# A Nanobody Against a TonB Family Protein: One Edit at a Time

The target is a TonB family protein from Burkholderiales, and the binder is a nanobody, a single antibody domain that reaches its partner mostly through three loops: CDR1, CDR2 and CDR3. Every structure here, and every gain, loss or tie, is a computed estimate and not a laboratory measurement.

Target sequence: MAVESTPSASPAPSNAASATATTSATSSATLVSASAPSGPPGPPAPRIELPSASARYLNNPPPRYPPLSRRLGEQGKVVLRVRIEVDGTASQAEIHTSSGYARLDQTALQTVLTWRYVPGTRNGVPEAMWFNIPINFVLE

Starting binder sequence: QVQLVESGGGLVQVGGSLRLSCVVSGSDISYKSIGWYRQAPGKRREMVADIYAGGRANYAGSVKGRFTISRDNAKKTSYLQMNNVKPEDTGVYYCRLSSPNDYWGQGTQVTVSS

In silico complex, binder last:
């Protein structure tokens, strides 16, 4: 009956390259314990914002529980990998982690392809991205 | 093994029509995007159209209004209907199945003659 959808946690390594940490050429005096950065810093790491399916205005209904799966007591969590385009639609999807039941997996695939998304961005510019979507099929 | 086979190319007069087909074997296409690309001699391969798993189609500006992409998932086939063809439409047309790895067909030649 109940289906929950939560975005996958993003892998979190922010690239904290502090280009100002290196010191170098003016080390001949005690006042020079750290070399000032003297050139332009290297390009900053791109800021990536992942797609989202959770905003209320998107009206993304959960997958319907397949009736035969309910009758057979089939439950499980499926993680889908979905390609979210810059226009906020899904262009394709695949099973990342199966629920163990093909019927549940297929229902989830069909559903997420109908959803609307906030597209991901790179440095504020929309960009197509893969996005992991967990869906949990639970009987009450 | 996934294979894509295009067909339907040939000689067509300016203003005429032609329908290309791309048959996919070795994979279900129901949840995958399919695209058509073309390459004229001496030019880069360029996107012509694609169609998402949900059926939404996108077109290059140069073909919008003249070409229509469609898909039949039961037959594992995509179609490219080319209407009102122009000399610049001459080239080899390839279909592409997007997944973590790209799959391409061998291509079908379209030649637009006056």
């Amino acid at each position: 009956m109940a289906v929950e959808s939560t975005p996958s946690a993003s892998p979190a390594p922010s690239n904290a390259a502090s280009a100002t940490a290196t010191t170098s050429a003016t080390s001949s005096a005690t006042l020079v314990s750290a070399s000032a950065p003297s050139g332009p810093p290297g390009p900053p790491a791109p800021r990536i914002e992942l797609p989202s399916a959770s905003a209320r205005y998107l009206n993304n209904p959960p997958p319907r529980y397949p009736p035969l799966s309910r009758r057979l007591g089939e439950q499980g969590k499926v993680v889908l990998r979905v390609r979210i385009e810059v226009d906020g639609t899904a262009s394709q999807a695949e099973i990342h982690t199966s629920s163990g039941y093909a019927r549940l997996d297929q229902t989830a695939l069909q559903t997420v392809l109908t959803w609307r998304y906030v597209p991901g961005t790179r440095n504020g510019v929309p960009e197509a991205m893969w996005f992991n979507i967990p869906i949990n099929f639970v009987l009450e | 093994q996934v294979q894509l086979v295009e067909s339907g190319g040939g000689l067509v007069q300016v203003g005429g029509s032609l329908r290309l087909s791309c048959v996919v074997s070795g994979s279900d296409i129901s949840y995958k995007s399919i695209g058509w690309y073309r390459q004229a001699p001496g030019k880069r391969r360029e996107m012509v159209a694609d169609i998402y798993a949900g059926g939404r189609a996108n077109y290059a500006g140069s073909v919008k209004g003249r070409f229509t992409i469609s898909r039949d998932n039961a037959k594992k086939t995509s179609y490219l209907q080319m209407n009102n063809v122009k000399p610049e439409d001459t080239g080899v047309y390839y279909c592409r199945l997007s997944s973590p790895n790209d799959y391409w067909g061998q291509g079908t030649q379209v030649t637009v003659s006056s």

Binder residues are numbered straight along the chain, not by an antibody scheme.

The site poses a mixed chemical problem. One part is a helix offering greasy Leu109 and Leu113 beside polar Gln106 and Gln110. Next to it runs a strand, Ser91 to Glu94, whose backbone can hydrogen-bond. Acidic Glu85 and Asp87 lie in a nearby loop. A binder has to satisfy grease, polar groups and negative charge together.

In the starting model, the binder's Tyr31 lies against the helix, hydrogen-bonds to Gln106 and pairs backbone to backbone with Ala93. Tyr52 rests on Glu85 and Ser91, Ala53 pairs through its backbone with Ser91 and touches Leu113, and Arg56 forms a salt bridge with Asp87, though it also sits near the target's like-charged Arg116.

## 1. Phenylalanine in place of Tyr31

Problem: True or false: compared with the working design, phenylalanine in place of Tyr31 changes predicted binding very little? The residue is in CDR1, and the edit removes a hydroxyl while keeping the ring.

Solution: False; predicted binding improves. Tyr31 hydrogen-bonds to Gln106, and Phe31 cannot. The rest survives: the backbone pairing with Ala93 and the contact with Gln106, Leu109, Gln110 and Leu113. A plausible reading is that a purely greasy ring suits the leucines well enough to outweigh the lost bond. Phe31 joins the working design.

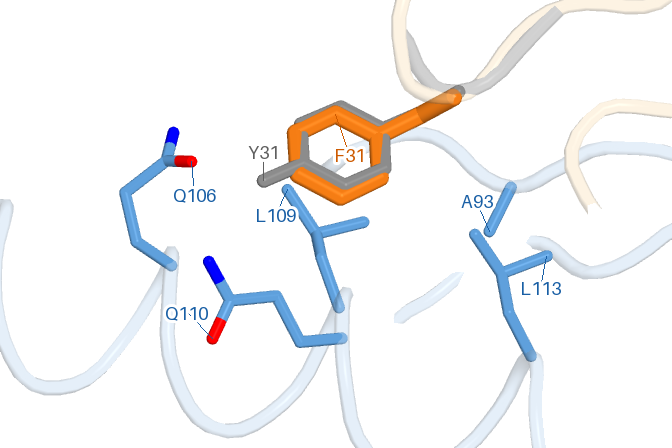
Phenylalanine in place of Tyr31, with the old side chain in gray, the new one in orange and the target's Ala93, Gln106, Leu109, Gln110 and Leu113 in blue. These views use one predicted model apiece and draw its polar contacts as dashes; the text goes by what most predictions agree on, which may be fewer bonds.

## 2. Aspartate in place of Tyr52

Problem: I need a binder at least as good as the working design. Is aspartate in place of Tyr52 predicted to clear that bar? This CDR2 edit trades a large aromatic side chain for a small, negatively charged one.

Solution: No, it falls far short in the prediction. Tyr52 covers the target's Glu85 and Ser91; with Asp52 the model finds no dependable placement for the binder, so there are no new contacts to read. The likely problem is the loss of the broad ring. The working design keeps Tyr52.

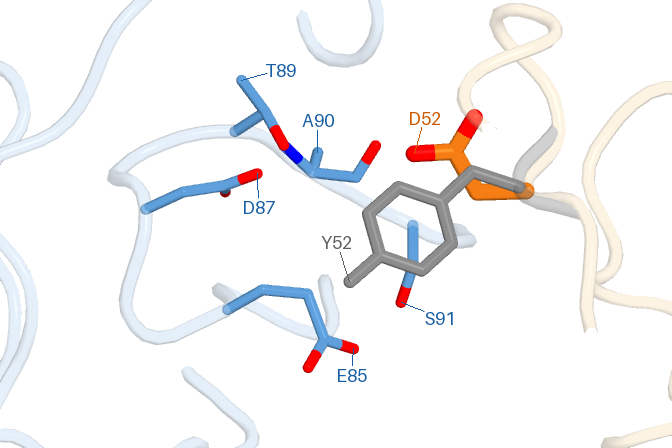
Aspartate in place of Tyr52, laid onto the earlier design's pose, near the target's Glu85, Asp87, Thr89, Ala90 and Ser91.

## 3. Glycine in place of Ser30

Problem: Quick sanity check on glycine in place of Ser30: predicted gain, loss or wash? The residue is in CDR1, beside Phe31, and the edit deletes a small polar side chain.

Solution: Loss, and a large one by prediction. Ser30 makes only glancing contact with the target's Leu113, while the glycine variant has no reliably modelled position on the target. So slight a contact does not explain so large a drop, and the cause stays open. Ser30 remains.

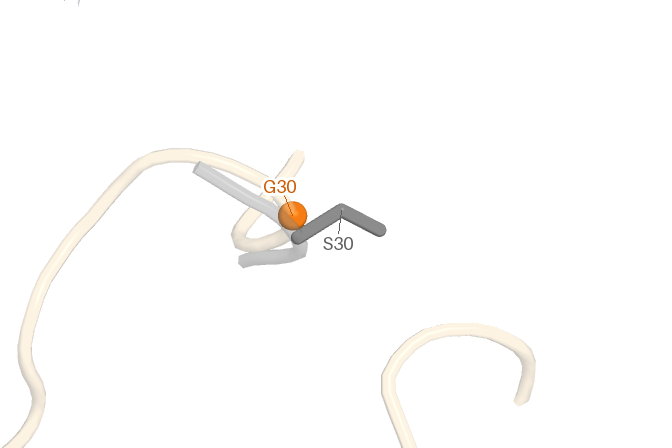
Glycine in place of Ser30, where no target residue is close enough to be drawn.

## 4. Threonine in place of Lys32

Problem: Judge threonine in place of Lys32: does predicted binding to the target drop? This CDR1 edit swaps a long, positively charged side chain for a short, neutral one.

Solution: Yes, it is predicted to drop. Lys32 only grazes the target's Ser91 and Gln92, and Thr32 grazes the same two residues. With the contacts unchanged, the model offers no visible reason for the decline. The working design keeps Lys32.

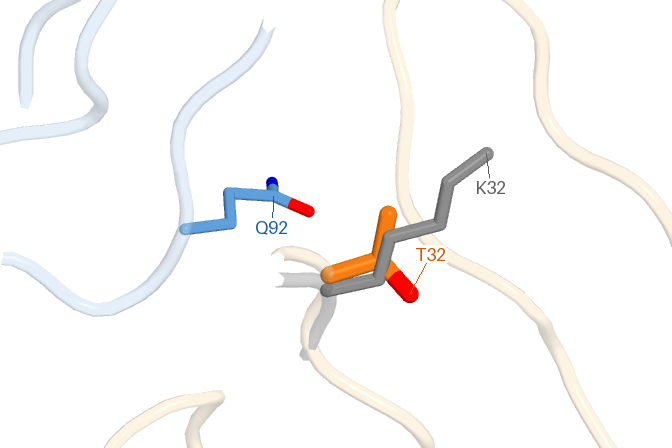
Threonine in place of Lys32, near the target's Gln92.

## 5. Histidine in place of Ser33

Problem: Would ordering histidine in place of Ser33 give me a better binder than I have now, as far as prediction can tell? The edit puts a larger ring at the end of CDR1.

Solution: No, an equivalent binder is expected. Ser33 hydrogen-bonds to Gln92 through its backbone, and His33 keeps that bond while adding contact with Ser91 and Gln92. The extra surface seems to earn nothing measurable in the prediction, perhaps because a larger side chain brings costs of its own. With no gain, Ser33 stays.

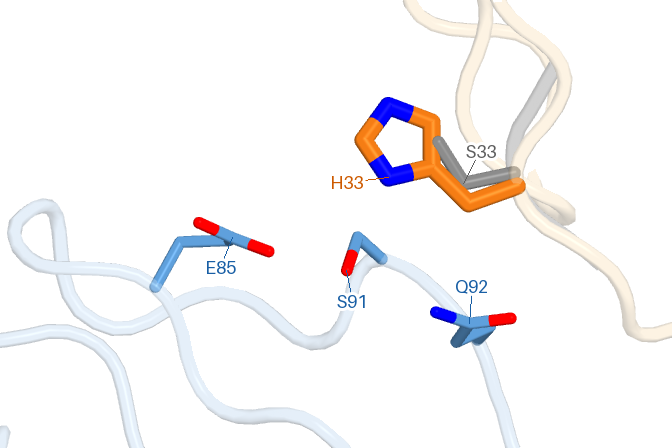
Histidine in place of Ser33, near the target's Glu85, Ser91 and Gln92.

## 6. Asparagine in place of Tyr52

Problem: Describe the change in predicted affinity resulting from asparagine in place of Tyr52. This edit returns to the CDR2 position of round 2, now with a small side chain that is polar but uncharged.

Solution: Predicted affinity falls sharply. Tyr52 again gives up its cover over Glu85 and Ser91, and the Asn52 variant has no trustworthy pose. Since a neutral residue fares as badly as aspartate, negative charge alone cannot be the explanation; the missing aromatic bulk fits both results. Tyr52 stays.

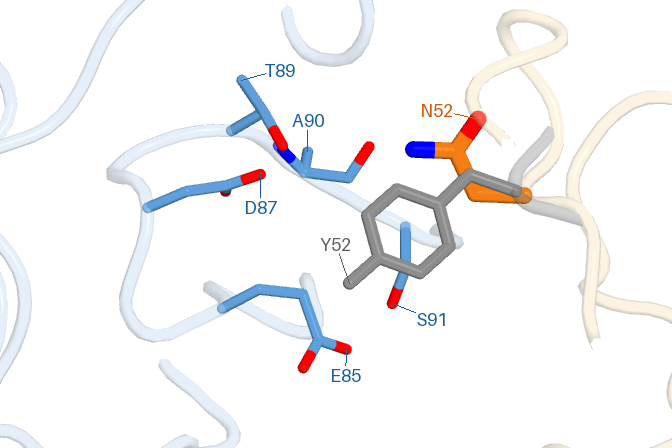
Asparagine in place of Tyr52, laid onto the earlier design's pose, near the target's Glu85, Asp87, Thr89, Ala90 and Ser91.

## 7. Lysine in place of Arg56

Problem: True or false: compared with the working design, lysine in place of Arg56 changes predicted binding very little? The CDR2 edit exchanges one positive side chain for another.

Solution: True; the prediction is about level. Arg56 forms a salt bridge with the target's Asp87, and Lys56 forms one too. The backbone hydrogen bond from Ser33 to Gln92 disappears from the model, yet the overall result barely moves. Positive charge is probably what matters most here. The working design keeps Arg56.

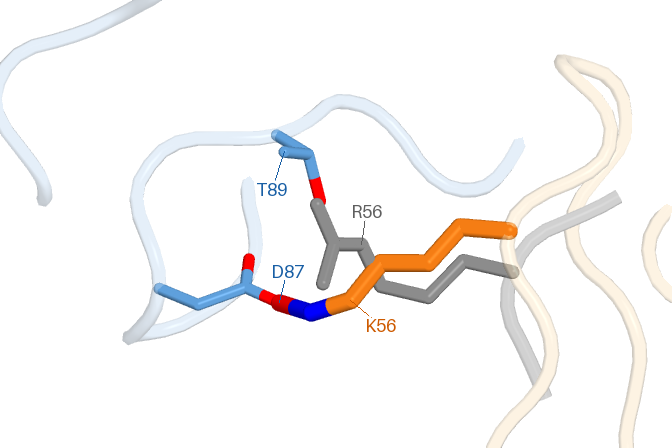
Lysine in place of Arg56, near the target's Asp87 and Thr89.

## 8. Tyrosine in place of Phe31, threonine in place of Ala57

Problem: I need a binder at least as good as the working design. Is the variant with tyrosine in place of Phe31 and threonine in place of Ala57 predicted to clear that bar? One edit restores a hydroxyl in CDR1; the other adds a little polar bulk in CDR2.

Solution: No, it is predicted to fall short. Tyr31 regains its hydrogen bond to Gln106 and keeps the helix contacts and the Ala93 pairing. Neither Ala57 nor Thr57 has a lasting contact with the target, and Ser33 loses its backbone bond to Gln92. Round 1 tests position 31 alone and also favors phenylalanine, so the tyrosine may account for part of the drop; the threonine's share is unknown. Phe31 and Ala57 stay.

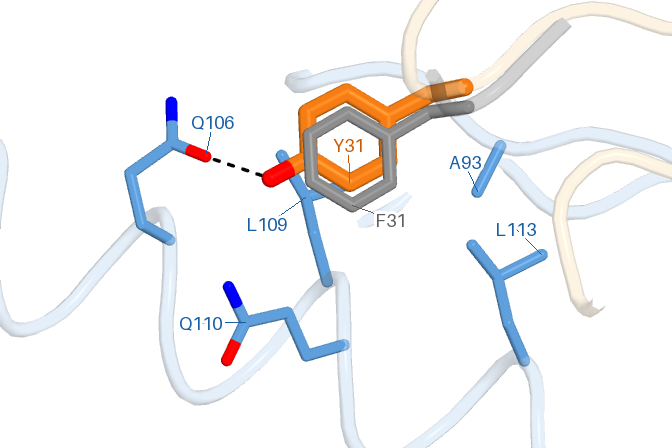
Tyrosine in place of Phe31, near the target's Ala93, Gln106, Leu109, Gln110 and Leu113.

## 9. Glycine in place of Pro100

Problem: Quick sanity check on glycine in place of Pro100: predicted gain, loss or wash? The edit strips a compact, greasy side chain from CDR3.

Solution: Loss, by prediction. Pro100 lightly touches the target's Glu94, and so does Gly100. The visible change is next door, where Ser99 loses its hydrogen bond to Glu94, which may contribute to the decline. Pro100 stays in the working design.

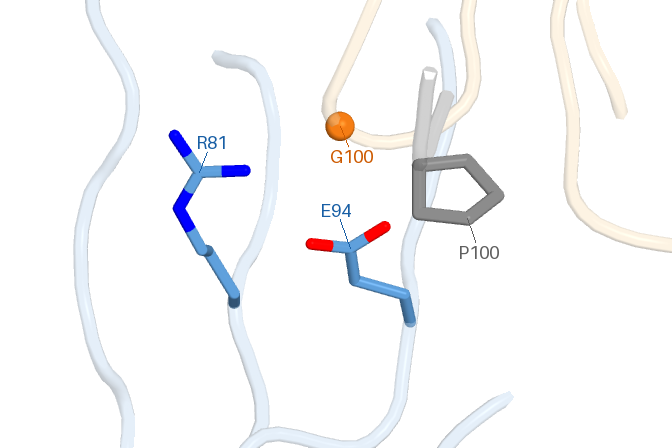
Glycine in place of Pro100, near the target's Arg81 and Glu94.

## 10. Glycine in place of Ser98, phenylalanine in place of Pro100

Problem: Judge the variant with glycine in place of Ser98 and phenylalanine in place of Pro100: does predicted binding to the target drop? Within CDR3, one edit removes a side chain and the other installs a large aromatic one.

Solution: No, it climbs by a wide margin in the prediction. Pro100 only skims Glu94, whereas Phe100 lies against the target's Arg81 and Trp130 and hydrogen-bonds to Glu94 through its backbone. Gly98 touches Gln92 as lightly as Ser98 does. Elsewhere, Lys32 gains a salt bridge with Glu94, and Ser33 a side-chain hydrogen bond to Gln92. An aromatic ring plausibly suits Trp130, but the edits arrive together, so the credit cannot be divided. Both enter the working design.

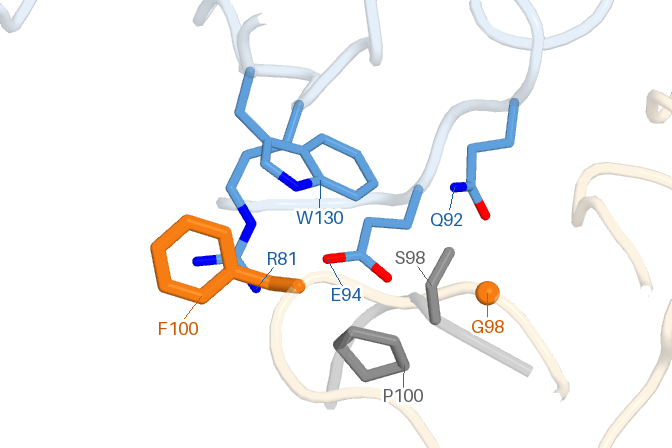
Phenylalanine in place of Pro100 and glycine in place of Ser98, with the old binder laid onto the new pose, near the target's Arg81, Gln92, Glu94 and Trp130.

## 11. Aspartate in place of Ser33, glutamate in place of Ser99

Problem: Would ordering the variant with aspartate in place of Ser33 and glutamate in place of Ser99 give me a better binder than I have now, according to prediction? The edits add a negative charge to CDR1 and another to CDR3.

Solution: No, a far worse binder is predicted. Ser33 contacts Gln92 and hydrogen-bonds to it through both backbone and side chain, while Ser99 hydrogen-bonds to Glu94. The variant has no credible modelled pose. Bringing new negative charge near the acidic Glu94 is a likely handicap, though the pair does not show which edit does more harm. Both serines stay.

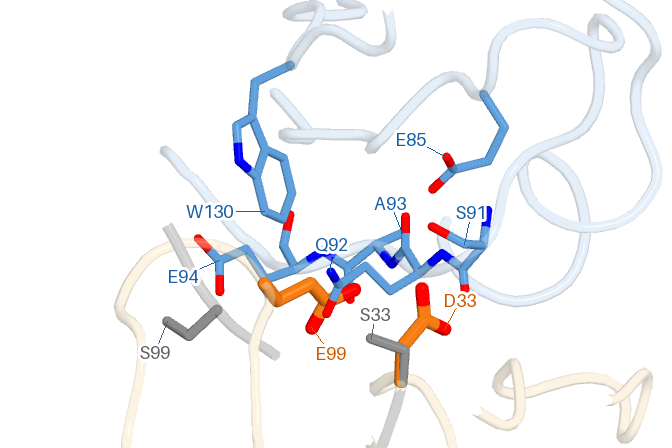
Glutamate in place of Ser99 and aspartate in place of Ser33, laid onto the earlier design's pose, near the target's Glu85, Ser91, Gln92, Ala93, Glu94 and Trp130.

## 12. Asparagine in place of Tyr52, tyrosine in place of Ser99

Problem: Describe the change in predicted affinity resulting from asparagine in place of Tyr52 together with tyrosine in place of Ser99. CDR2 loses an aromatic ring while CDR3 gains one.

Solution: Predicted affinity falls steeply. Tyr52's contacts with Glu85 and Ser91 and Ser99's hydrogen bond to Glu94 have no modelled replacement, because the variant settles into no dependable pose. Round 6 shows a similar collapse from the asparagine alone, in an earlier working design, so that edit is probably damaging here too. What Tyr99 does remains unresolved. The working design is unchanged.

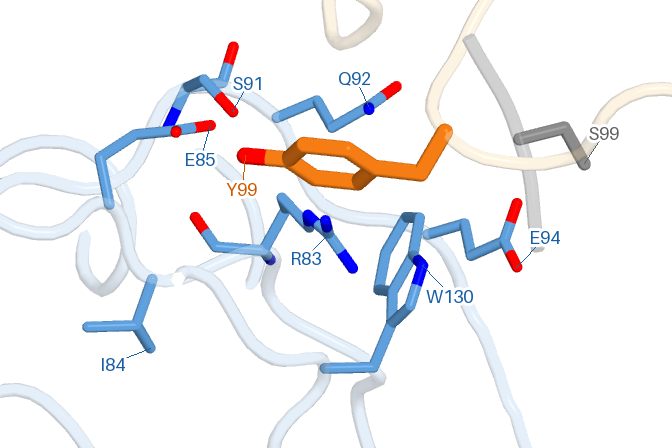
Tyrosine in place of Ser99, from the variant that also has asparagine in place of Tyr52, laid onto the earlier design's pose, near the target's Arg83, Ile84, Glu85, Ser91, Gln92, Glu94 and Trp130.

## 13. Serine in place of Gly98, valine in place of Phe100

Problem: True or false: compared with the working design, serine in place of Gly98 with valine in place of Phe100 changes predicted binding very little? Both edits are in CDR3, and the second replaces an aromatic ring with a smaller greasy side chain.

Solution: False; predicted binding deteriorates badly. Phe100 covers Arg81 and Trp130 and bonds to Glu94 through its backbone; Val100 merely brushes Glu94. Ser98 touches Gln92 no more than Gly98 does. Lys32 loses its salt bridge with Glu94, and Ser33 loses both hydrogen bonds to Gln92. Valine is probably too small to replace the ring, but the serine's part is not isolated. Gly98 and Phe100 stay.

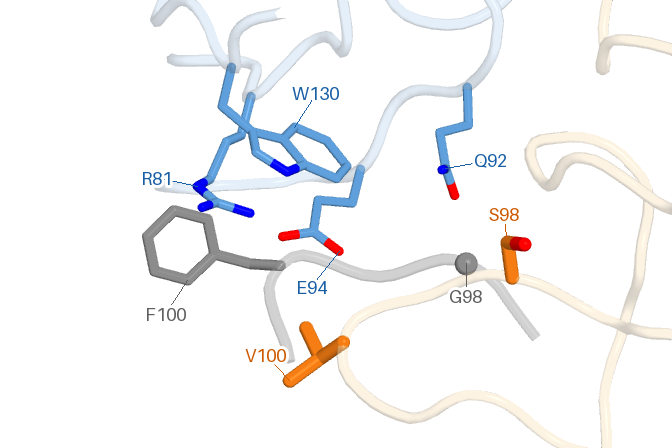
Valine in place of Phe100 and serine in place of Gly98, near the target's Arg81, Gln92, Glu94 and Trp130.

## 14. Serine in place of Lys32

Problem: I need a binder at least as good as the working design. Is serine in place of Lys32 predicted to clear that bar? This CDR1 edit replaces a long, positive side chain with a small, neutral one.

Solution: Yes, and it is predicted to surpass it. Lys32 forms a salt bridge with the target's Glu94; Ser32 gives that up and only lightly meets Gln92. The contacts alone would suggest a loss, so they do not explain the gain. Ser32 enters the working design.

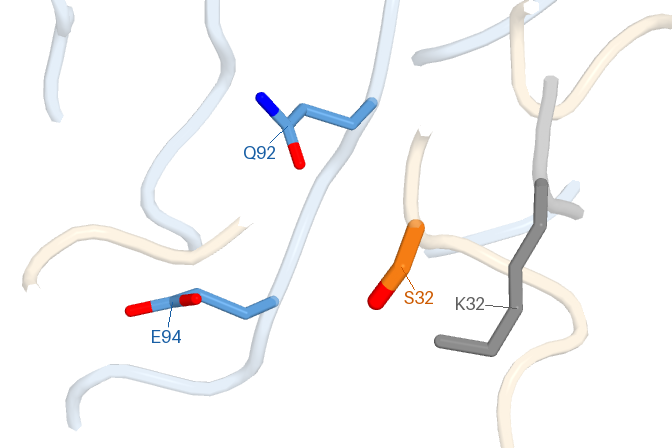
Serine in place of Lys32, near the target's Gln92 and Glu94.

## 15. Leucine in place of Gly98, isoleucine in place of Phe100

Problem: Quick sanity check on leucine in place of Gly98 with isoleucine in place of Phe100: predicted gain, loss or wash? CDR3 gains a greasy side chain at one position and exchanges an aromatic for a branched one at the other.

Solution: Loss, and a large one by prediction. Gly98 makes only light contact with Gln92, while Phe100 supplies the cover over Arg81 and Trp130 and the backbone bond to Glu94. The variant has no pose worth trusting. Isoleucine is greasy but lacks an aromatic ring, which may be part of the trouble; leucine's effect cannot be separated. The working design stands.

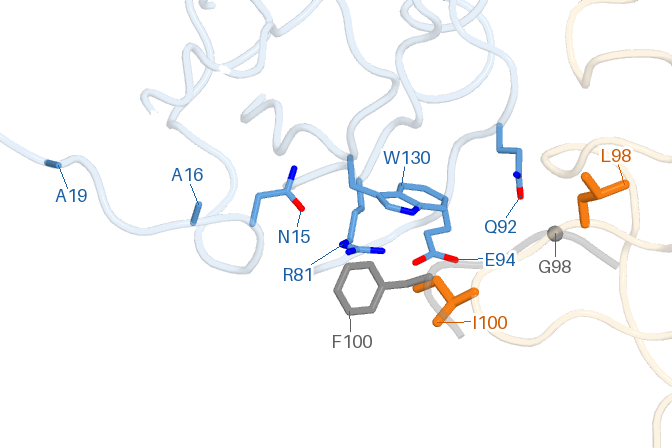
Isoleucine in place of Phe100 and leucine in place of Gly98, near the target's Asn15, Ala16, Ala19, Arg81, Gln92, Glu94 and Trp130.

## The best design

The best design overall is the one formed in round 14, predicted to bind far better than the start. It carries Phe31, Ser32, Gly98 and Phe100.

Final binder sequence: QVQLVESGGGLVQVGGSLRLSCVVSGSDISFSSIGWYRQAPGKRREMVADIYAGGRANYAGSVKGRFTISRDNAKKTSYLQMNNVKPEDTGVYYCRLGSFNDYWGQGTQVTVSS

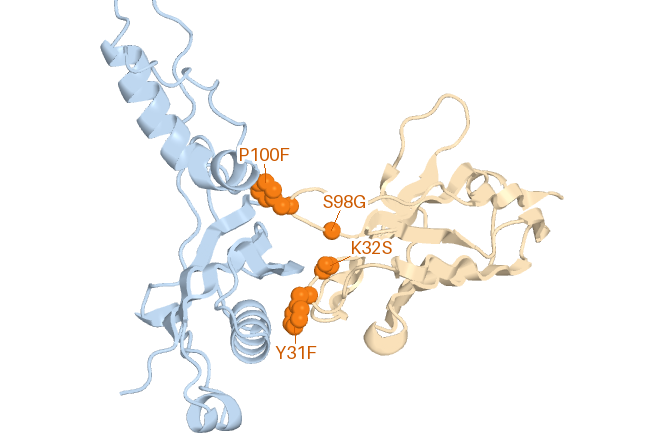
The whole final complex, with the target in pale blue, the binder in pale orange and the side chains that differ from the start as orange spheres.

## What this target wants from a binder

The predictions favor aromatic side chains at three binder positions. Position 31 does best with phenylalanine against the helix's leucines; tyrosine's extra hydrogen bond to Gln106 does not pay. Position 52 needs tyrosine's ring over Glu85 and Ser91, and small aspartate or asparagine should be avoided. Position 100 favors phenylalanine against Arg81 and Trp130 over proline, glycine, valine or isoleucine, although its gain and the valine and isoleucine losses all come with changes at position 98. Glycine at 98 therefore belongs to the best combination without having proved itself alone.

Position 56 wants a positive charge facing Asp87, and arginine and lysine serve about equally. Small, polar serines at 33 and 99 suit Gln92 and Glu94. Histidine at 33 is tolerated, but adding acids at 33 and 99 together is best avoided. Ala53, never edited, holds Ser91 through its backbone and is worth leaving alone.

Two positions call for caution. Ser30 should stay, though its contacts do not say why. At position 32, threonine loses in an early design and serine wins in a later one, so small and neutral is no general rule, and a salt bridge visible in a model is no guarantee of a better prediction.